# Mutating a nanobody against Halomonas phosphohistidine phosphatase

The target is phosphohistidine phosphatase from Halomonas: MPRELLLLRHGKSDWSKPVCDMARPLKQRGKRGSRRMGAWLAREGRVPERILTSPAERARATAETCAKAMGLARDAVVIEASLYEAGPEALVQAVACCPAAVSRLMVVGHNPGLEALLVWLLPESPPVPDDGKLLPTASLARLTLDGPWSSLGAGKARLVEIQRVRELPADLP

The starting nanobody, numbered sequentially along its chain: EVQLVESGGGLVQTGDSLRLSCAASGSAFALGRPAWFRQAPGKQRELVARVISEDIFLYADFAKVRFTISRDTAKQTVYLQMSSLRPEDTAVYYCAVDKYDDLYWGQGTQVTVSS

Computed backbone of the complex, before any changes:
Amino acid sequence: MPRELLLLRHGKSDWSKPVCDMARPLKQRGKRGSRRMGAWLAREGRVPERILTSPAERARATAETCAKAMGLARDAVVIEASLYEAGPEALVQAVACCPAAVSRLMVVGHNPGLEALLVWLLPESPPVPDDGKLLPTASLARLTLDGPWSSLGAGKARLVEIQRVRELPADLP
Amino acid sequence: EVQLVESGGGLVQTGDSLRLSCAASGSAFALGRPAWFRQAPGKQRELVARVISEDIFLYADFAKVRFTISRDTAKQTVYLQMSSLRPEDTAVYYCAVDKYDDLYWGQGTQVTVSS
């Protein structure tokens, strides 16, 4: 069975608070979007066995909210310090270190690193909607890999879908 | 405040090359990610090319072979080198920058490719 990689950009952040970037929280809209994305993944049978998240509050909250909506155990969410505003190299290293037994991995992180990783992994440019945004906040890219996590490389993945939170079915809880 | 000014458009013939330039105010291209879009008459605006990171770029299928985006961060300028132009490349070309999920647009420059 091919391995699946889910790239989830954190939800909409609250810029109204005078906090450092690491502590910047999600807006309520961002939290709701995270829950709806998790519920959608559960309904579609695409629940990851492990979630790696940046330690930034907005990313961790996205990951935890999504995991709760999917019914995942708390320990399925692993905070990975190297993912905070990571470039593609650090993201590749984190994914490459995923245990072989994991067949579906989610990474919750930040742009531009997530978009850069997505483009780098694909043999062809992904389709881009009219607004020119590849992976806006709370959007998820689902990719398949034919090899082990450690063999992750340029053009080695196939894009299955990109799901934006605003395009999720209205009947999600 | 982001201001983007495109230049270099014009009337050219099929097969010609053309280089578009976009000058940005302040540190727009140091703080954001530049892109080029185009809009042909009666069509929706579409991505041409986008800087994702220093070494990673996103191109539309029609642009992959014939167009190259580049930037000079010191000059706050982004370029689109277009080669082997075809009549279907006729459009208004817009410079854009992506800053924190907000897309900021230039006024556009007309490129017309005659048969």
């Amino acid at each position: 069975m091919p391995r699946e990689l889910l790239l989830l950009r954190h939800g909409k952040s609250d810029w109204s608070k005078p906090v450092c970037d690491m502590a910047r929280p999600l807006k309520q809209r961002g939290k709701r979007g995270s829950r709806r994305m998790g519920a959608w993944l559960a309904r579609e049978g695409r629940v990851p066995e492990r979630i790696l998240t940046s330690p930034a509050e907005r990313a961790r909250a996205t990951a935890e909210t999504c995991a709760k909506a999917m019914g995942l155990a708390r320990d399925a969410v692993v905070i990975e310090a190297s993912l905070y505003e990571a470039g593609p190299e650090a993201l590749v290293q984190a994914v490459a270190c995923c245990p072989a037994a994991v067949s579906r991995l989610m990474v919750v992180g930040h742009n531009p690193g997530l978009e850069a990783l997505l483009v780098w992994l694909l043999p062809e440019s992904p389709p881009v909607p009219d607004d020119g945004k590849l992976l806006p906040t709370a959007s998820l890219a689902r990719l398949t890999l034919d090899g082990p996590w450690s063999s992750l490389g340029a053009g080695k993945a196939r894009l299955v879908e990109i799901q934006r939170v605003r395009e999720l079915p209205a009947d999600l809880p | 405040e982001v201001q983007l000014v495109e230049s270099g458009g014009g009337l050219v013939q099929t097969g010609d090359s053309l280089r578009l330039s976009c000058a940005a105010s302040g540190s727009a291209f140091a703080l954001g990610r530049p892109a080029w879009f185009r809009q042909a008459p009666g069509k929706q605006r579409e991505l041409v090319a986008r800087v994702i990171s220093e070494d990673i770029f996103l191109y539309a299928d029609f642009a992959k072979v014939r167009f190259t985006i580049s930037r000079d961060t010191a000059k706050q300028t982004v370029y689109l080198q277009m080669s082997s132009l075809r009549p279907e490349d006729t459009a208004v070309y817009y410079c854009a920058v992506d800053k924190y999920d907000d897309l900021y647009w230039g006024q556009g420059t007309q490129v017309t490719v005659s048969s």

All structures and binding effects described here are computed predictions, and none is an experimental measurement.

## R50K, I52N and S53L

With R50K, I52N and S53L, computed binding goes down sharply, so the starting design remains the incumbent. In its CDR2, R50 hydrogen-bonds to the backbone of target G132, I52 rests against target E115 and A116, and S53 grazes that alanine. The mutant cannot be placed reliably. Plausibly lysine fails to reproduce arginine's hydrogen bond, or asparagine is too polar for the helix surface.

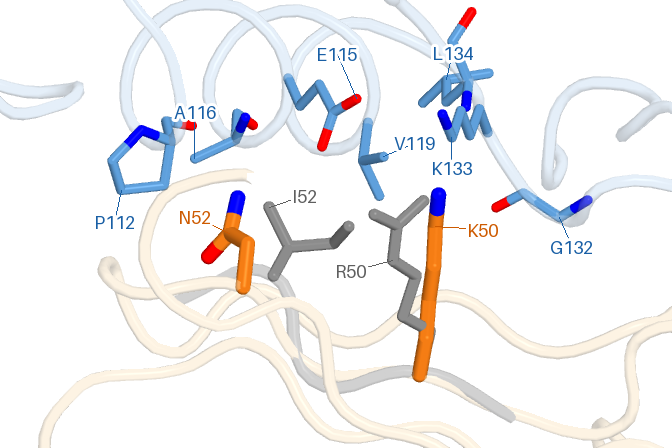
R50K and I52N on the earlier pose, with old side chains gray, new ones orange, and target residues including E115, A116 and G132 blue. Only one of the repeated predictions is pictured each time, with dashes for its possible hydrogen bonds; the text goes by what most predictions agree on, which may be fewer bonds.

## F57S, L58G and L103V

The F57S, L58G, L103V mutant is expected to be a much weaker binder and is dropped. Binder L58 lies against target P126 and V128, whereas F57 and L103 only brush target V119 and D131, respectively. No dependable complex emerges. Removing the leucine side chain at 58 is the natural suspect, although it is not tested alone.

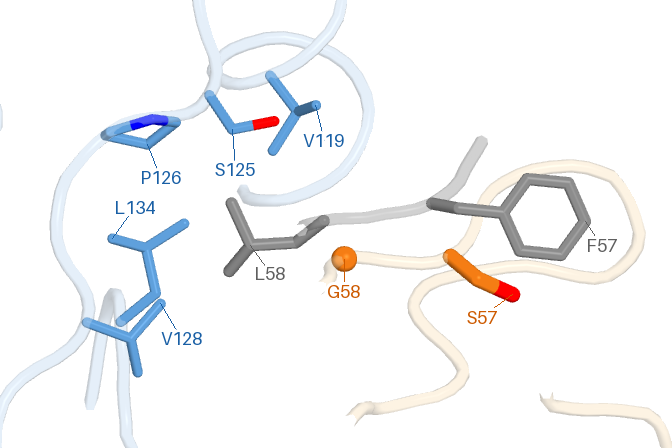
L58G and F57S near target V119, P126 and V128.

## R33W, I52K and L58P

The predicted effect of R33W, I52K and L58P is strongly negative. The incumbent sets R33 against target P112, I52 against the adjoining helix and L58 against the following loop. The mutant's position is uncertain, but a bulky ring, a charge in place of a hydrophobe and a backbone-constraining proline could each disturb that fit.

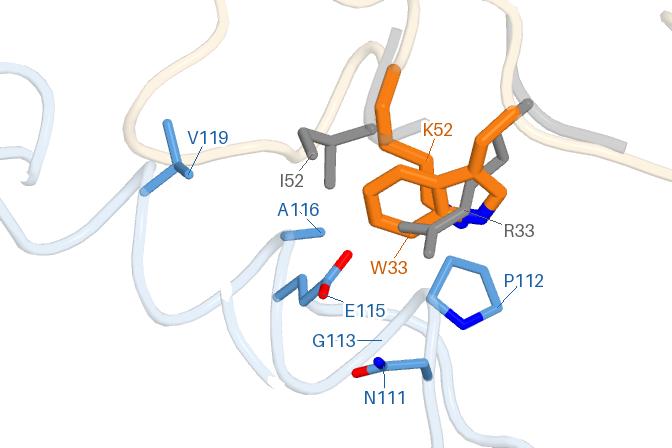
I52K and R33W, laid onto the earlier pose beside target P112, E115 and A116.

## R33K, L58D and Y59W

R33K, L58D and Y59W also send computed binding far down, leaving no trustworthy pose. Lysine preserves the charge beside target P112, and binder Y59 only skims target S125 to begin with. The clearest chemical mismatch is aspartate at 58, a carboxylate where leucine meets the target's nonpolar P126 and V128.

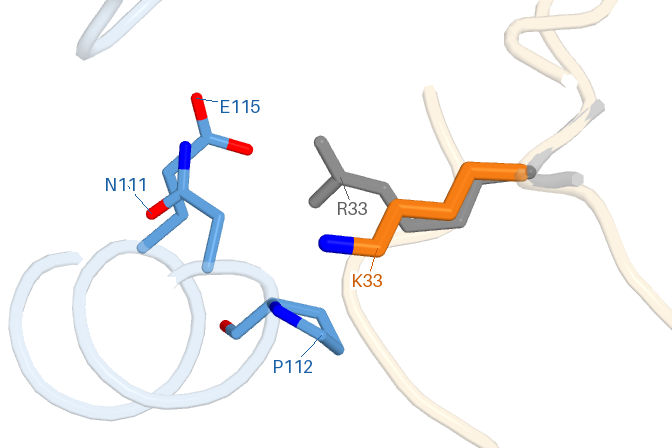
R33K on the earlier pose, with target N111, P112 and E115.

## I56V and D101E

With I56V and D101E, computed binding goes up sharply, and this mutant becomes the incumbent. In CDR3, D101 has a salt bridge to target R9 and a backbone hydrogen bond to target K133. E101 trades these for hydrogen bonds with target K12 and S13 and packing that extends to W15 and T137, while binder D102 gains a salt bridge to target K12. V56 keeps target A116 and V119 but loses W120. Glutamate's extra reach therefore looks like the likelier cause, though the mutations are not separated.

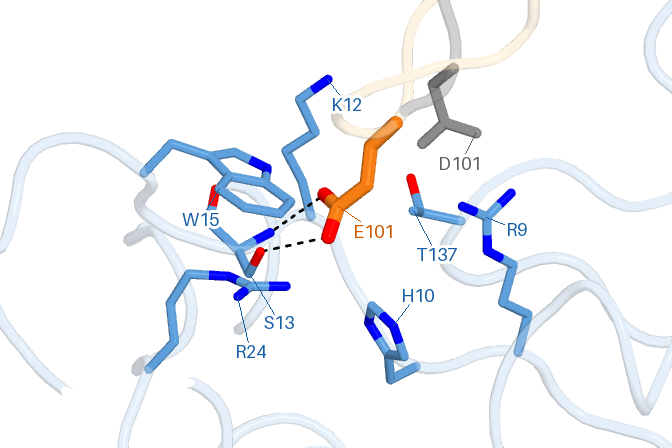
D101E among target R9, K12, S13, W15 and T137.

## L31A, I52L and L103D

Adding L31A, I52L and L103D has a negative predicted effect, and the incumbent stays. Binder L52 keeps target E115 and A116 and adds V119. D103 replaces leucine's packing against target G132 and K133 with a salt bridge to K133, and binder R33 picks up target N111. Position 31 has no persistent contact either way. These reasonable-looking contacts do not explain the loss.

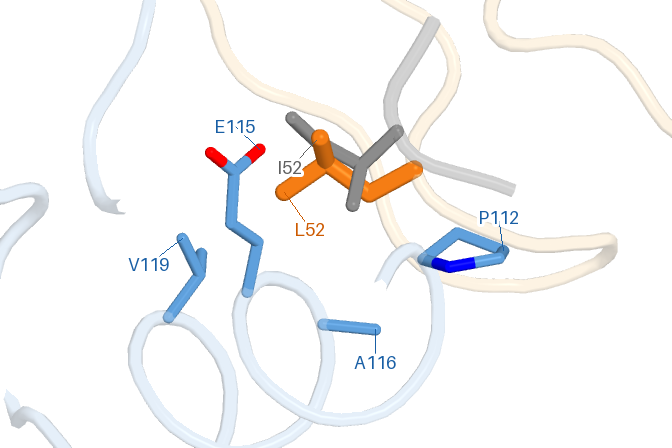
I52L beside target E115, A116 and V119.

## L58V, Y59T and Y100H

A weaker binder is expected from L58V, Y59T and Y100H. Binder L58 sits against target S125 and V128, while the shorter valine only grazes V119 and V128. H100 still meets target W15 but lacks Y100's backbone hydrogen bond to it, and binder E101 loses its packing against target S13. Position 59 makes no lasting contact, so loosening at 58 and in CDR3 is the likely cost.

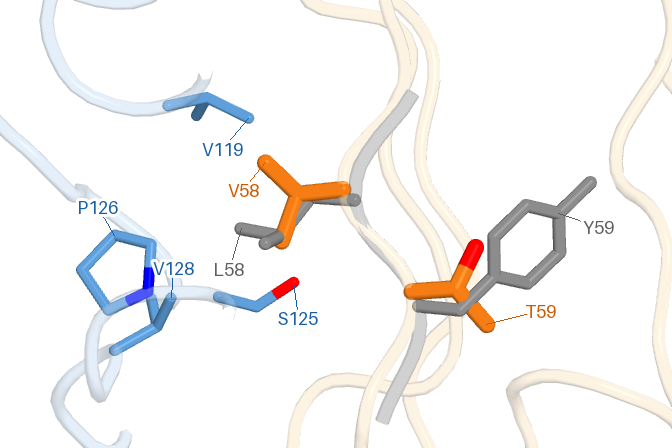
L58V and Y59T near target V119, S125 and V128.

## I52L and D102Y

Computed binding falls steeply with I52L and D102Y, and the model finds no convincing placement. Tyrosine cannot maintain the salt bridge from binder D102 to target K12, and leucine changes the shape presented to target E115 and A116. Either could matter in this background.

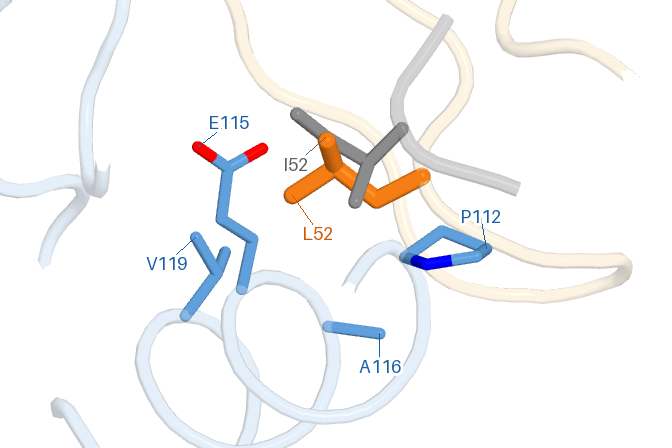
I52L with target P112, E115, A116 and V119.

## L58M, Y59P and Y100R

For L58M, Y59P and Y100R, the predicted effect is negative. Position 58 moves from target S125 and V128 to V119 and P126, and P59 makes only a glancing contact with target S125. R100 stays against target W15 without the backbone hydrogen bond, and binder E101 loses its packing there. As with histidine at 100, a poorer fit around the tryptophan may contribute.

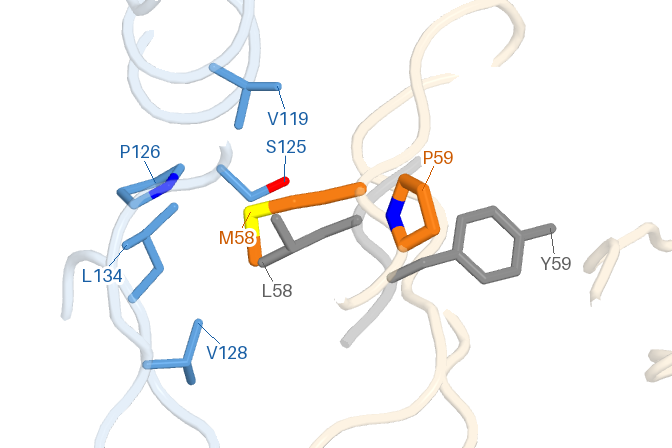
L58M and Y59P near target V119, S125, P126 and V128.

## R50N, L58I and Y100P

R50N, L58I and Y100P are expected to give a far weaker binder, whose pose is unresolved. The incumbent's R50 both forms a salt bridge with target E115 and hydrogen-bonds to the G132 backbone, a job ill suited to short, neutral asparagine. Isoleucine alters the branching beside target V128, and proline may distort the binder backbone that bonds to target W15.

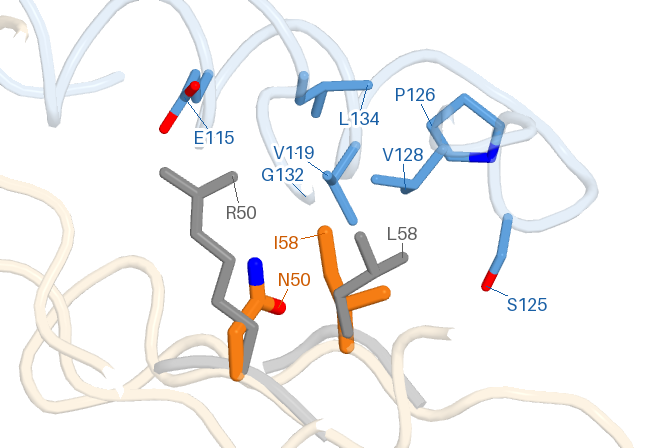
L58I and R50N on the earlier pose, near target E115, V128 and G132.

## L58T, Y59S and E101Y

With L58T, Y59S and E101Y, computed binding goes down, and the nanobody adopts a different pose. E101's network with target K12, S13, W15 and T137 disappears, and Y101 lies against target M22 and Y84. T58 leaves target S125 and V128 to brush W15, while S59 stays uninvolved. The new aromatic packing apparently does not make up for what is lost.

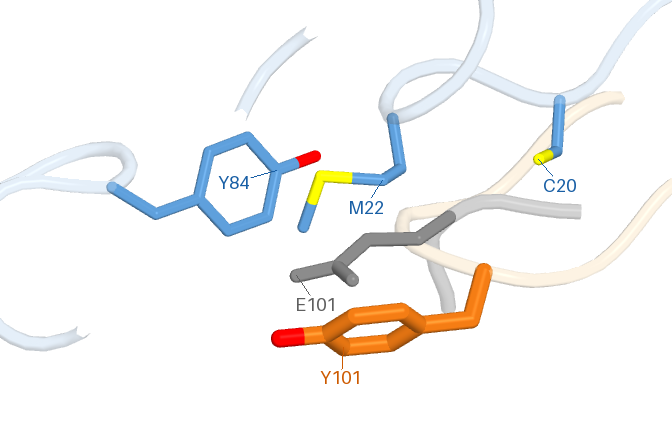
E101Y with target C20, M22 and Y84, the old binder laid onto the new pose.

## R50N, S53N and F57Y

The combination R50N, S53N and F57Y has a negative predicted effect. N50 scarcely reaches target G132, giving up both the hydrogen bond there and the salt bridge to target E115. N53 exchanges serine's packing against target P112 for faint contacts, and position 57 remains marginal beside target V119. Losing arginine's charge and length is the simplest interpretation.

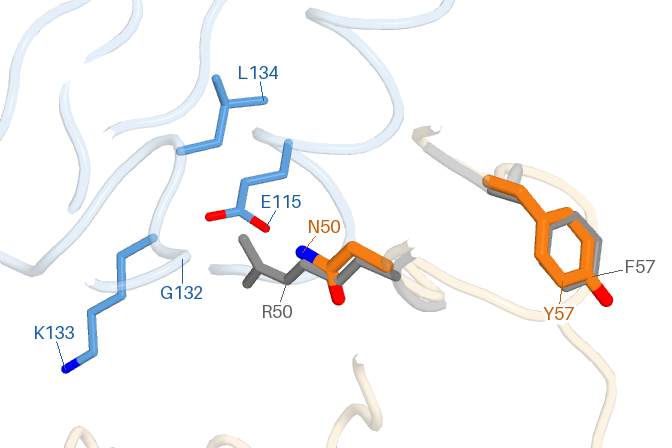
R50N and F57Y with target E115, G132, K133 and L134.

## R50Y, E101K and L103F

R50Y, E101K and L103F lower computed binding greatly, and no reliable complex is found. Tyrosine removes the charge paired with target E115, lysine brings a positive charge toward target K12, and phenylalanine adds bulk beside target G132 and K133. The electrostatics look unfavorable, but the blame cannot be apportioned.

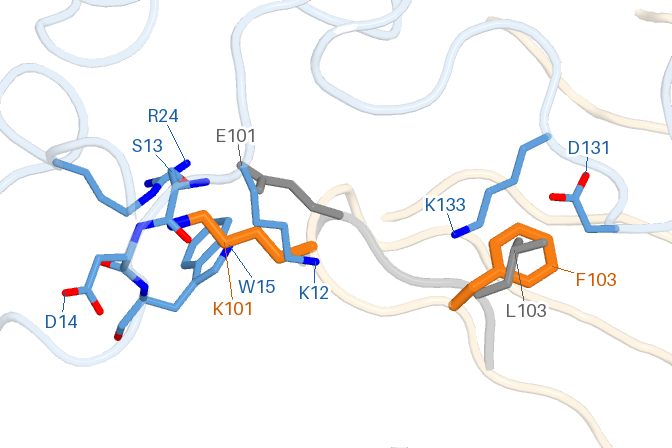
E101K and L103F on the earlier pose, near target K12, S13, W15 and K133.

## L31A and I52L

The L31A, I52L mutant is expected to be a much weaker binder. Again L52 adds target V119 to E115 and A116, and position 31 has no steady partner, so the contacts offer no explanation. The same pair fares less badly when accompanied by L103D, which suggests that the aspartate's salt bridge to target K133 helps.

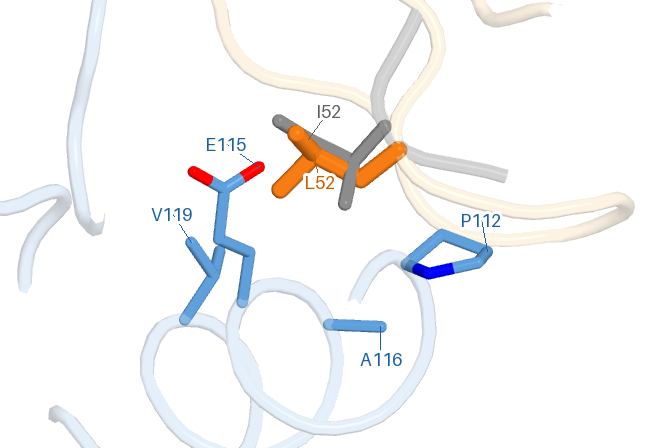
I52L alongside target P112, E115, A116 and V119.

## R33S, I52L and D55T

The predicted effect of R33S, I52L and D55T is strongly positive, and all three are carried forward. S33 keeps the contact with target P112, L52 adds target V119, and T55 comes just within reach of target E89. Elsewhere, binder S53, V56 and E101 gain packing against target P88, W120 and H10, respectively. Because the earlier I52L mutants all lose ground, leucine alone is an unlikely explanation. Perhaps replacing the long arginine lets the binder settle closer, though D55T may also contribute.

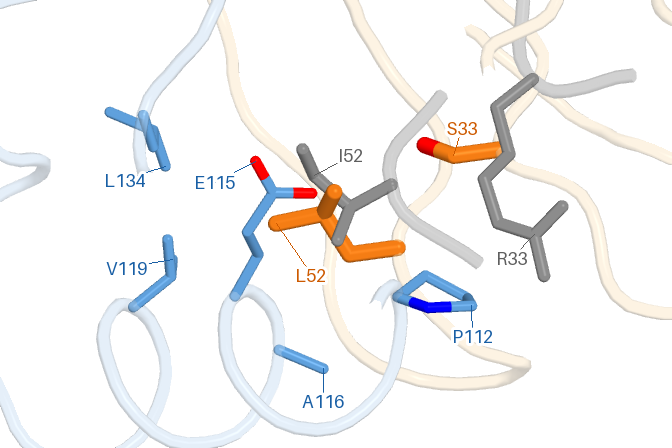
I52L and R33S near target P112, E115, A116 and V119.

## D98M, D102Y and L103D

Computed binding goes up with D98M, D102Y and L103D, making this the new incumbent. Methionine removes a negative charge close to target E115 and lies against target K133. D103 forms a salt bridge with that lysine, where leucine only brushes target D131. Y102 gives up the salt bridge to target K12 to rest on W15.

Binder E101 loses its backbone hydrogen bond to target K12 but has a salt bridge to it, which may be why D102Y is tolerated here. Binder L31 also meets target E85, and binder L47 gains a backbone hydrogen bond with target D130, although binder E46 now sits near that like charge.

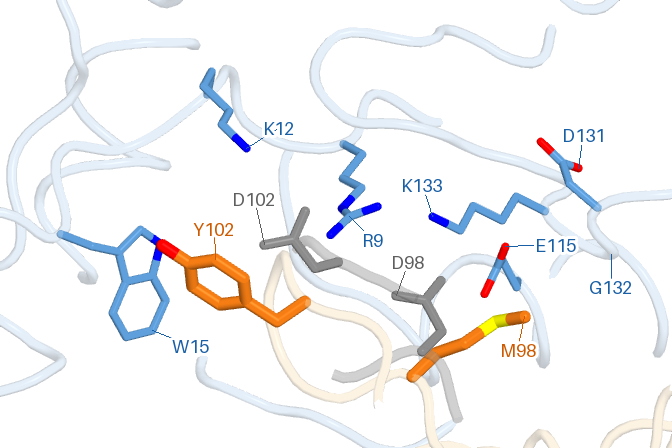
D98M and D102Y with target K12, W15, E115 and K133.

## G32L, L52F and E101D

A much weaker binder is expected from G32L, L52F and E101D, so the incumbent stands. D101 returns to a salt bridge with target R9, abandoning H10, K12, S13, W15 and T137. F52 keeps leucine's partners, and L32 loses glycine's slight contact with target P112. The binder's contacts with target E85 and D130 also go. Together with the earlier D101E mutant, this suggests that length matters at 101 even when charge is conserved.

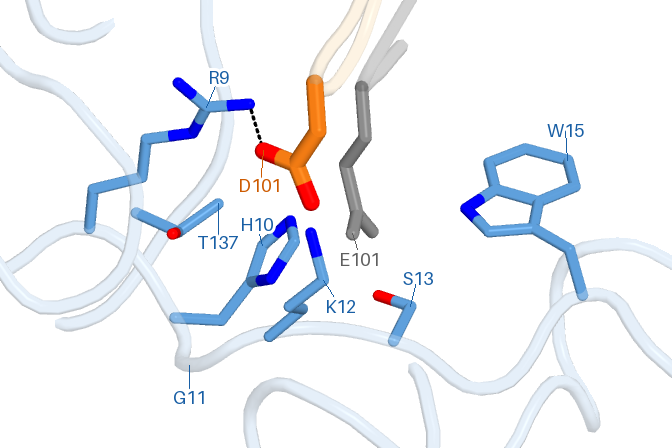
E101D among target R9, H10, K12, S13 and W15.

## L52Y, Y100F and D103Y

With L52Y, Y100F and D103Y, the predicted effect is negative and the pose shifts. Y100 hydrogen-bonds to target E85 and, through its backbone, R9, while lying against W15 and D21. F100, lacking the hydroxyl, sits instead against target Y84, E85 and H110. Y103 loses the salt bridge to target K133. Y52 gains a hydrogen bond to target E115 and contact with P112, apparently too little to compensate.

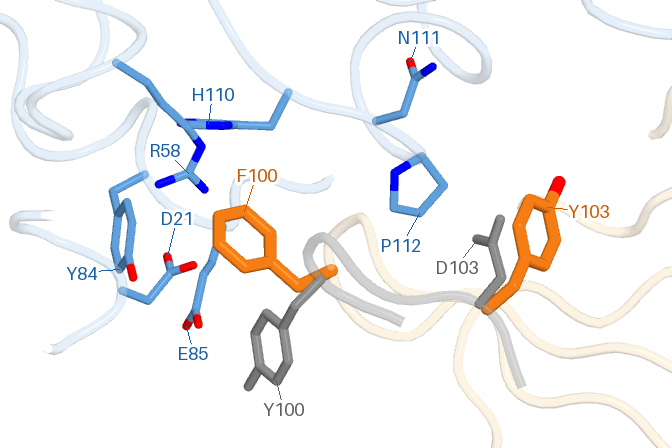
Y100F and D103Y with target D21, Y84, E85 and H110, the old binder laid onto the new pose.

## What this target wants from a binder

The best design carries R33S, I52L, D55T, I56V, D98M, D101E, D102Y and L103D. Its interface is confidently modelled, and it is expected to be a far stronger binder than the start.

Its sequence: EVQLVESGGGLVQTGDSLRLSCAASGSAFALGSPAWFRQAPGKQRELVARVLSETVFLYADFAKVRFTISRDTAKQTVYLQMSSLRPEDTAVYYCAVMKYEYDYWGQGTQVTVSS

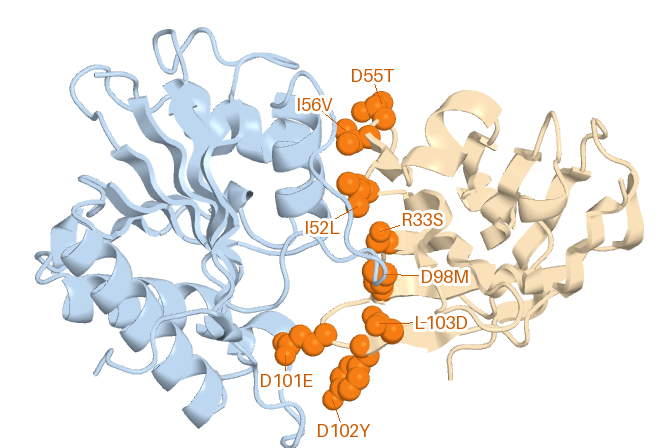
The final complex, with the target pale blue, the binder pale orange and side chains that differ from the start as orange spheres.

In CDR3, the predictions favor glutamate at 101 to reach the target loop from H10 to W15, and tyrosine at 100 to contact target W15 and hydrogen-bond to E85. They also favor M98, Y102 and D103 as a set, which removes an acid near target E115, adds a ring against W15 and pairs a charge with K133.

In CDR2, they favor arginine at 50, spanning target E115 and G132. Aliphatic side chains at 52 and 56 cover the target helix around A116 and V119, and leucine at 58 meets target V128 and L134. Leucine at 52 is favored only in designs that also carry S33 and T55.

The predictions argue against shortening E101 or removing its negative charge, and against replacing R50, L58 or Y100. Every mutant changes several residues at once, so these preferences are inferences that depend on the surrounding sequence.